The starting design is a nanobody (VHH) directed at a stress-response A/B barrel domain-containing protein from Dikarya.

Target sequence: MSILHIVMFQFKPSISTTQIHNICTNMLSLSQKCLHPESQQPYVKSYGGGKDTSPEGLQGGLTHAFISEFQSEEDRTYYLQRDPAHLAFVASLDGVVEQVRVMDFESGKF

Starting nanobody sequence: QVQLQESGGGLVQPGGSLRLSCTASESISSLSIIGWYRQISGKERELVARIFKFLGAIDYSDSVKGRFTITRDNTKNTVYLQMNSLKRGDTAVYYCNAFRLDDDDSEFIWGQGTQVTVSS

Modelled complex:
Amino acid sequence: MSILHIVMFQFKPSISTTQIHNICTNMLSLSQKCLHPESQQPYVKSYGGGKDTSPEGLQGGLTHAFISEFQSEEDRTYYLQRDPAHLAFVASLDGVVEQVRVMDFESGKF
Amino acid sequence: QVQLQESGGGLVQPGGSLRLSCTASESISSLSIIGWYRQISGKERELVARIFKFLGAIDYSDSVKGRFTITRDNTKNTVYLQMNSLKRGDTAVYYCNAFRLDDDDSEFIWGQGTQVTVSS
Repeated sequence: MSILHIVMFQFKPSISTTQIHNICTNMLSLSQKCLHPESQQPYVKSYGGGKDTSPEGLQGGLTHAFISEFQSEEDRTYYLQRDPAHLAFVASLDGVVEQVRVMDFESGKF
Repeated sequence: QVQLQESGGGLVQPGGSLRLSCTASESISSLSIIGWYRQISGKERELVARIFKFLGAIDYSDSVKGRFTITRDNTKNTVYLQMNSLKRGDTAVYYCNAFRLDDDDSEFIWGQGTQVTVSS
């Protein structure tokens, strides 16, 4: 059963647009860098990400969003707890991000 | 090289409490992630609790939420795991673990482990 994984960021005011671009590129690269421990194949699907353009004003300060998908809870657990590419990315966010929000869901389950 | 040393394990009755300590050989404020994993006999190591340098986020496994509390004392280079309402299923070797991000490399660092046994 697949799990959709939504991540949204607000970057600190001191962070340049070049730095933001690099961080976003690194986030997108996880779909290629995160390898399953047994198969050594990519296991995280990316649906992309980008800068918010919504005119509704309901972003709560968040400026960028990314969508990924796991094929199982086991894959998500490995990603969150053990994947060195993912953990290195998370470590690189120190001092860069003002806030982060994450939501995970299975489509159609309310 | 960062070294981690655990202490505080032991034998405790169900419903009891223990506090584990993990002391790092260098400043824990420089570690990107520090926390605890455990290995129940016959199983793989599993996350218990960890603290991220990033936003100070704290992550608990579902099995320990509400019962265990992770804290750190940067002045003592020590992270603590307060374990309350212990159950027989909490019997395991508990490992301190850190993740260090260097300039262009990363590494997991493990302690030697401390045994916690919950038995009446």

Every structure and binding outcome here is a computational prediction, and none comes from an assay. Numbering runs sequentially along each chain and follows no antibody scheme.

The nanobody lies along a target helix. Its CDR1 and CDR3 cover the target's Leu87, Ala88, Ala91 and Ser92, its CDR2 reaches from Leu80 to Val100, and its framework meets Gln81 and Arg82. Below, substituted residues always belong to the nanobody, and the residues they touch belong to the target.

In CDR3, Phe108 rests against Arg82 and Leu87. What does F108D do?

Result: Predicted affinity is higher, and F108D is kept. Asp108 makes no lasting contact in this model, but a negative charge may suit the neighborhood of the positive Arg82.

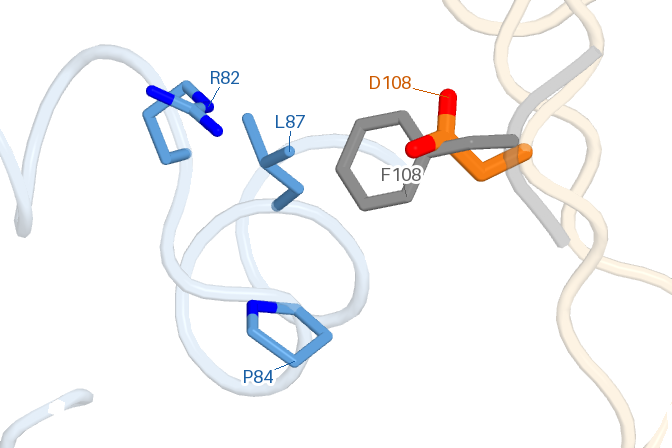
F108D beside the target's Arg82, Pro84 and Leu87, with the old side chain gray, the new one orange and target residues blue. Here and below, any dashes link polar atoms that lie close in one sampled model; the description keeps to bonds found in a majority of the models.

In CDR2, Arg50 hydrogen-bonds to the Leu80 backbone, and Phe54 touches Leu93, Asp94, Val97 and Val100. How do R50W and F54Y fare together?

Result: The predicted effect is strongly negative, and the complex cannot be modelled with confidence. Tryptophan may be unable to replace arginine's hydrogen bond, or tyrosine's hydroxyl may fit poorly among nonpolar residues.

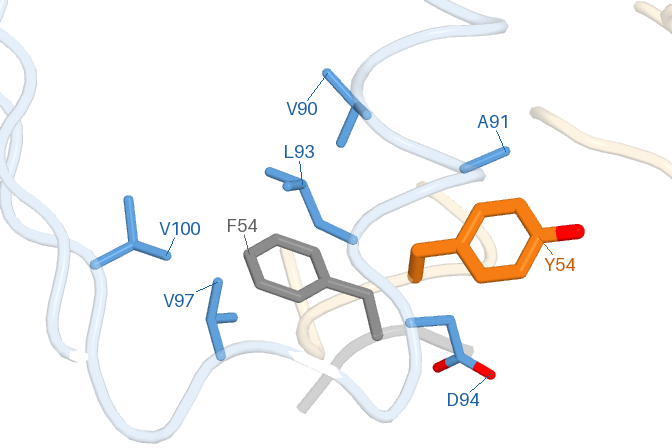
F54Y with the target's Val90, Leu93, Asp94, Val97 and Val100.

Phe54 still covers that patch, while Ser106 in CDR3 has no stable partner. What follows from F54V with S106I?

Result: The pair is predicted to improve binding greatly, and both substitutions are carried forward. Val54 touches only Leu93 and Asp94, and Ile106 reaches Ala88. A smaller residue at 54 may let CDR2 settle better, though this design alone cannot divide the credit.

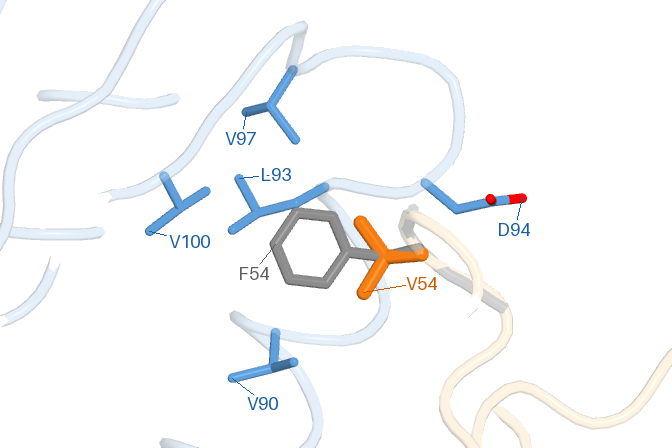
F54V with the target's Leu93, Asp94, Val97 and Val100.

Leu101 in CDR3 lies over Ala88, Ala91 and Ser92. What is the effect of L101Y?

Result: Predicted affinity is essentially unchanged, and leucine stays. Tyrosine covers the same residues, suggesting that these small side chains leave room for a ring without rewarding it.

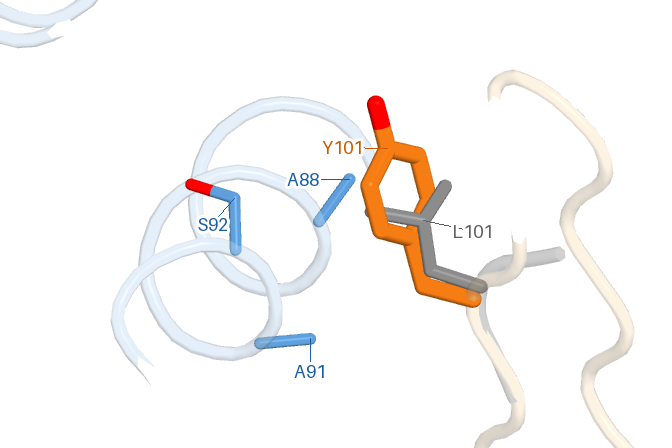
L101Y over the target's Ala88, Ala91 and Ser92.

In the best design so far, Ser32 in CDR1 touches Ala91, Ile106 touches Ala88, and Leu55 in CDR2 lies against Val97, Gln99 and Val100. What happens with S32Y, L55R and I106S?

Result: The combination is computed to be highly unfavorable, with no reliable placement on the target. Arginine may be ill suited to the valines, or tyrosine too bulky beside Ala91.

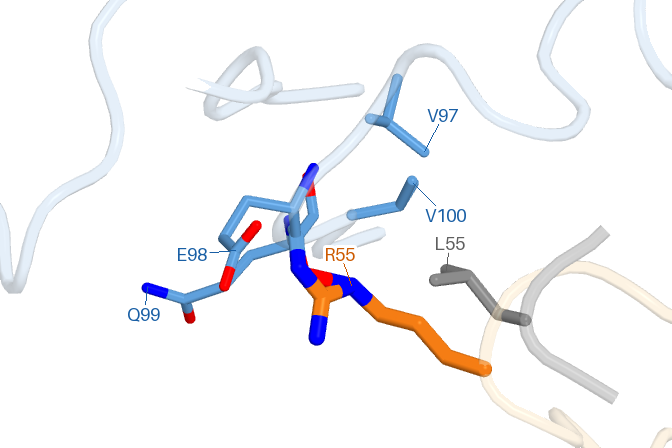
L55R near the target's Val97, Gln99 and Val100.

Ile33 in CDR1 contacts Leu87, Phe99 in CDR3 contacts Leu87 and Ala88, and Ile106 contacts Ala88. How does a design with I33L, F99M and I106L compare?

Result: It scores below the best design so far. Leu33 only grazes Leu87, Met99 loses Ala88, and the nanobody's Ser32 leaves Ala91. Leu106 reaches both Leu87 and Ala88, and the nanobody gains a salt bridge from Glu44 to Arg82 and a hydrogen bond from Arg50 to the Gln81 backbone. These gains apparently do not offset a looser fit on the helix.

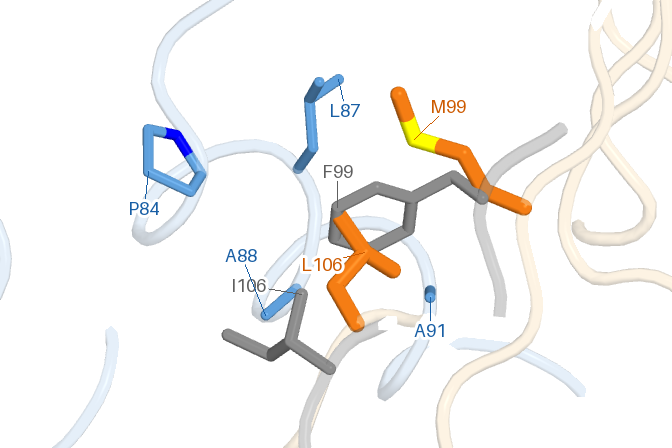
I106L and F99M near the target's Leu87 and Ala88.

Val54 sits against Leu93 and Asp94. What does V54L change?

Result: Predicted affinity is lower. Leu54 keeps Leu93 but loses Asp94, and the nanobody's Ile33 parts from Leu87. The longer side chain may nudge the binding loops out of position.

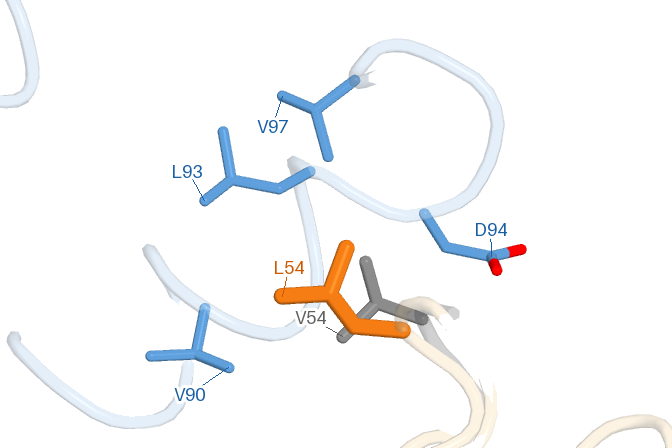
V54L beside the target's Leu93 and Asp94.

Arg50 bonds to the Leu80 backbone, Val54 meets Leu93 and Asp94, and Leu101 covers Ala88, Ala91 and Ser92. What comes of R50K, V54S and L101P?

Result: They are predicted to impair binding severely, and no dependable complex emerges. Lysine has fewer ways to hydrogen-bond than arginine, serine gives up nonpolar surface, and proline constrains the backbone. Any of these could be responsible.

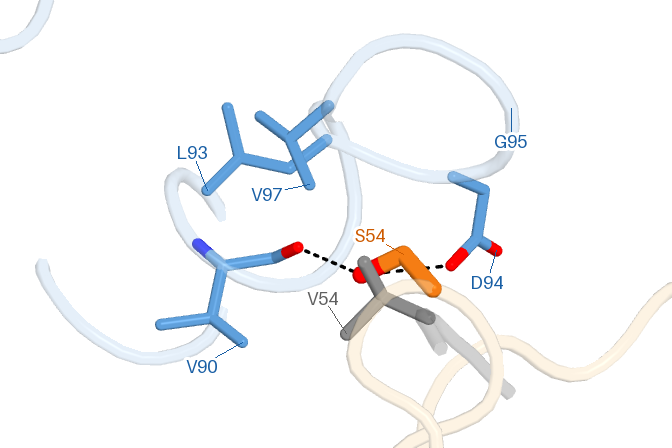
V54S near the target's Leu93 and Asp94.

Ile33 and Phe99 share Leu87, Phe99 also touches Ala88, and Arg50 holds the Leu80 backbone. What do I33V, R50S and F99L do?

Result: The predicted effect is strongly negative. Val33 and Ser50 have no stable partners, and Leu99 keeps only Leu87. The nanobody shifts: its Val54 and Ile106 gain contacts, but its Ser32 leaves Ala91, Leu101 leaves Ser92, and Tyr37 loses a hydrogen bond to the Gln81 backbone. The shorter side chains probably cannot hold the original placement.

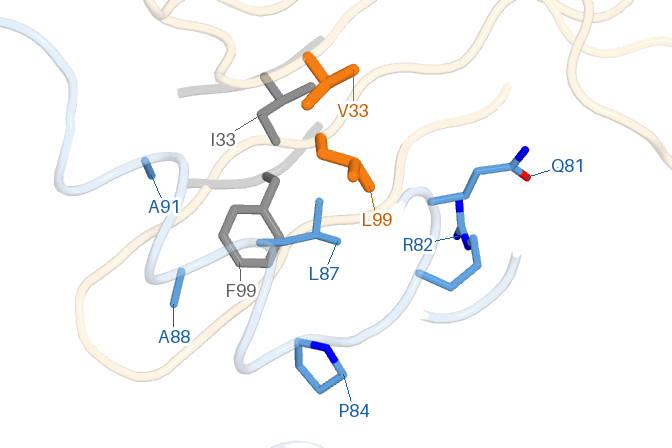
F99L and I33V near the target's Leu87 and Ala88.

Leu55 spans Val97, Gln99 and Val100, while Leu101 spans Ala88, Ala91 and Ser92. How do L55V and L101M perform?

Result: This design scores far below the best design so far. Val55 retains only Val97, Met101 retains only Ser92, and the nanobody's Ile33 loses Leu87. Both replacements are nonpolar, so shape is the likely problem.

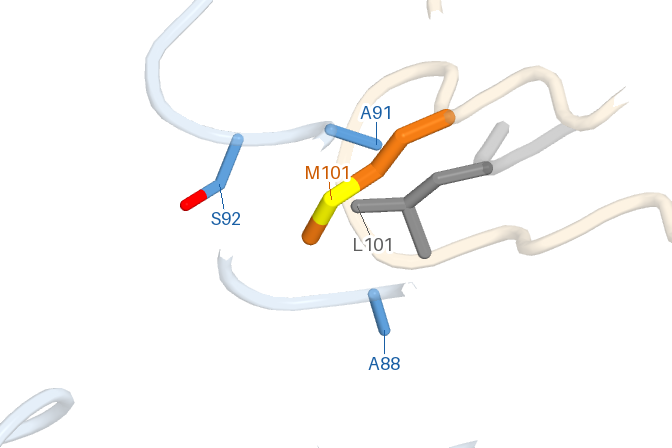
L101M with the target's Ala88, Ala91 and Ser92.

With Leu55 on the same patch and Ile106 on Ala88, what is the outcome of L55I and I106T?

Result: Predicted affinity is much lower. Ile55 touches only Val100, Thr106 just brushes Ala88, and the nanobody's Ile33 again loses Leu87. Isoleucine branches closer to the backbone than leucine and may not spread across the patch as well.

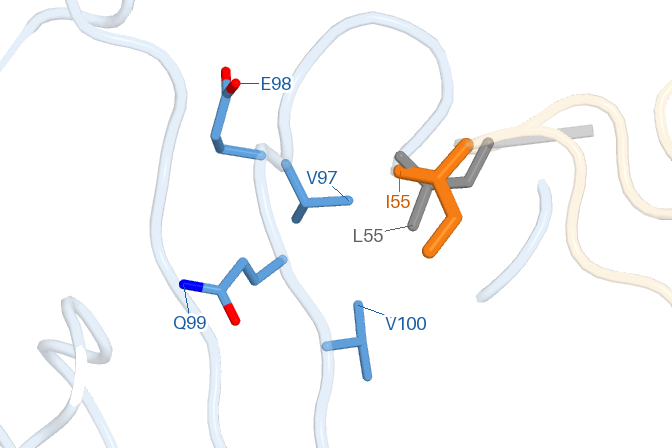
L55I beside the target's Val97, Gln99 and Val100.

Leu55 meets Val97, Gln99 and Val100, and Phe99 meets Leu87 and Ala88. What about L55Y with F99P?

Result: The pair is computed to be very unfavorable. Tyr55 keeps the valines but not Gln99, and Pro99 makes no lasting contact. The nanobody moves, its Arg50 gaining Gln81 and its Leu101 gaining Leu87, while its Tyr37 and Leu47 lose Gln81 and Ser32 loses Ala91. Removing the ring at 99 plausibly takes away a central support.

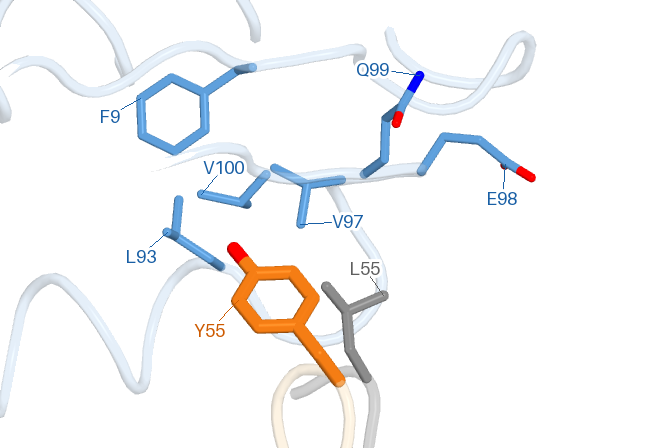
L55Y with the target's Val97, Gln99 and Val100.

Phe52 in CDR2 rests on Val90, Leu55 on Val97, Gln99 and Val100, and Leu101 on Ala88, Ala91 and Ser92. How do F52L, L55M and L101F fare?

Result: The predicted effect is negative. Leu52 hardly reaches Val90, Met55 loses Gln99, and Phe101 trades Ser92 for Leu87. The nanobody's Asn97 gains a hydrogen bond to Arg82, while its Ser32 leaves Ala91. Since a ring at 101 was tolerated earlier, the CDR2 substitutions are the likelier cause.

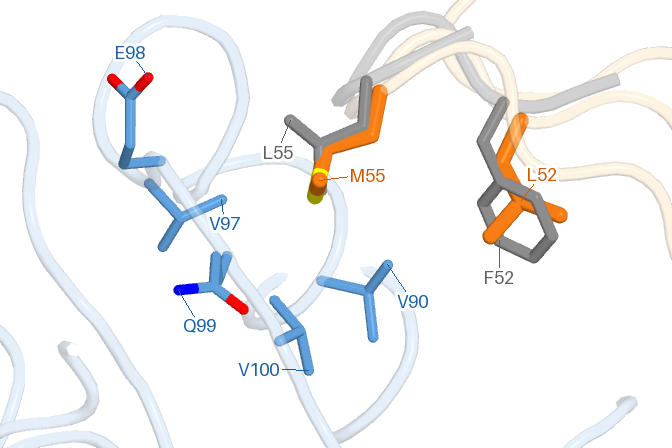
L55M and F52L near the target's Val90, Val97, Gln99 and Val100.

Starting from those same Leu55 and Leu101 contacts, what do L55I and L101A produce?

Result: They are predicted to impair binding greatly. Ile55 touches the valines but misses Gln99, Ala101 reaches only Ala88, and the nanobody's Ile106 loses Ala88. Alanine is probably too short to cover the helix, and isoleucine may add to the loss.

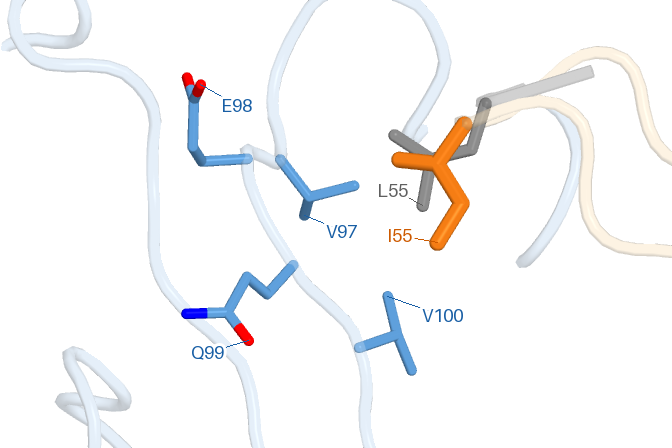
L55I with the target's Val97, Gln99 and Val100.

Lys53 in CDR2 forms a salt bridge with Asp94, and Val54 touches Leu93 and Asp94. What happens with K53R and V54W?

Result: Predicted affinity is far lower. Arg53 preserves the salt bridge. Trp54 spreads over Val90, Leu93, Asp94, Val97 and Val100, hydrogen-bonding to Val90 and Asp94. The nanobody's Phe99 gains Ala91, while its Ile33 loses Leu87. The added contacts do not explain the decline, though bulk at 54 may strain the fit.

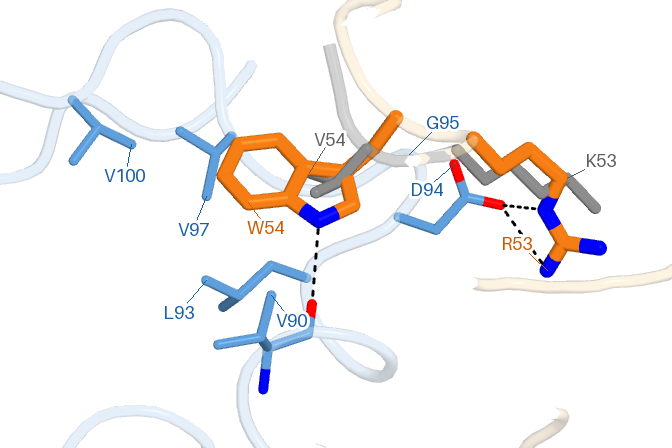
V54W and K53R near the target's Val90, Leu93, Asp94, Val97 and Val100.

Ile106 touches Ala88. What does I106S do alone?

Result: The predicted effect is roughly neutral, and isoleucine stays. Ser106 has no stable partner, and the nanobody's Phe99 gains Ala91 as its Ile33 loses Leu87. This reversal points to F54V as the source of the earlier large gain. It also shows that losing the Ile33 contact need not be costly.

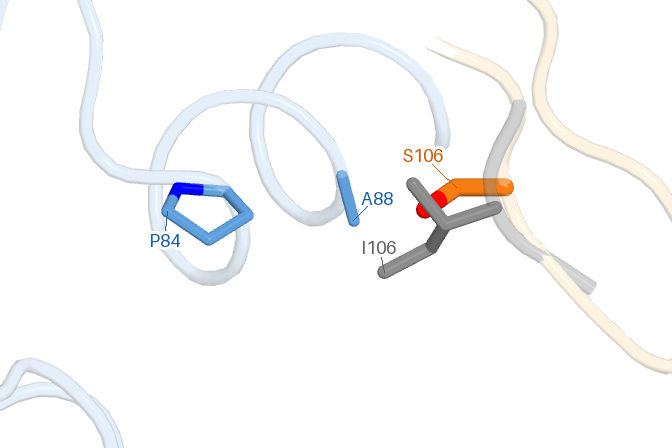
I106S near the target's Pro84 and Ala88.

Ser32 touches Ala91, Ile106 touches Ala88, and Asp104 in CDR3 has no lasting contact. What follows from S32D, D104G and I106Y?

Result: The combination is computed to be favorable, and all three are kept. Asp32 still touches Ala91, Gly104 remains without a partner, and Tyr106 lies against Pro84. The nanobody's Trp110 also gains Arg82. Aromatic rings pack well on proline, and glycine may free the loop to allow this, but no substitution can be credited individually.

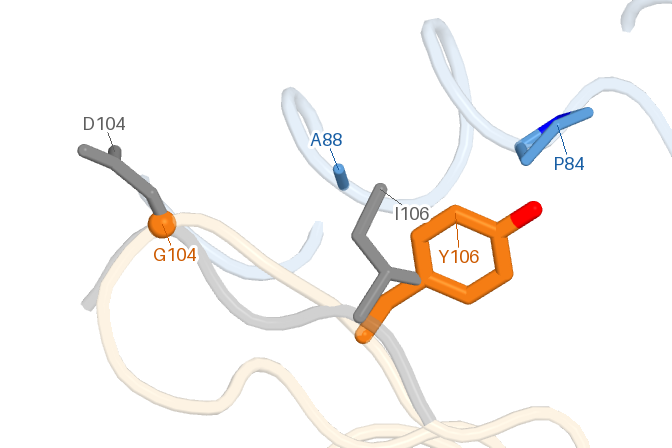
I106Y and D104G near the target's Pro84 and Ala88.

This is the best design overall. It differs from the start by S32D, F54V, D104G, S106Y and F108D, and its predicted affinity is much higher. In its confidently modelled interface, the nanobody's Asp108 forms a salt bridge with the target's Arg82.

Final nanobody sequence: QVQLQESGGGLVQPGGSLRLSCTASESISSLDIIGWYRQISGKERELVARIFKVLGAIDYSDSVKGRFTITRDNTKNTVYLQMNSLKRGDTAVYYCNAFRLDDGDYEDIWGQGTQVTVSS

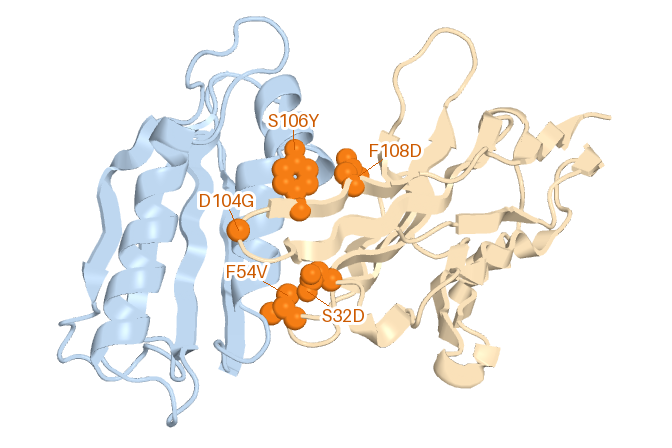
The whole final complex, with the target pale blue, the nanobody pale orange and side chains that differ from the start as orange spheres.

The predictions favor nonpolar cover for the target helix from the nanobody's Ile33, Phe52 and Phe99, with leucine or tyrosine at 101. In CDR2, they favor a compact valine at 54 against the target's Leu93 and Asp94, and leucine at 55 by the target's Val97. The favored polar contacts run from the nanobody's Lys53 to Asp94, from its Asp108 to Arg82, and from its Arg50 and Tyr37 to the Leu80 and Gln81 backbone. Position 106 is more tolerant, and tyrosine there can reach the target's Pro84.

The predictions argue against enlarging the nanobody's residue 54, replacing its Arg50, Leu55 or Phe99, and putting alanine or proline at 101. Most of these substitutions were tried only in combination, so their individual costs remain uncertain. On this surface, well-matched shape appears to matter more than added contacts.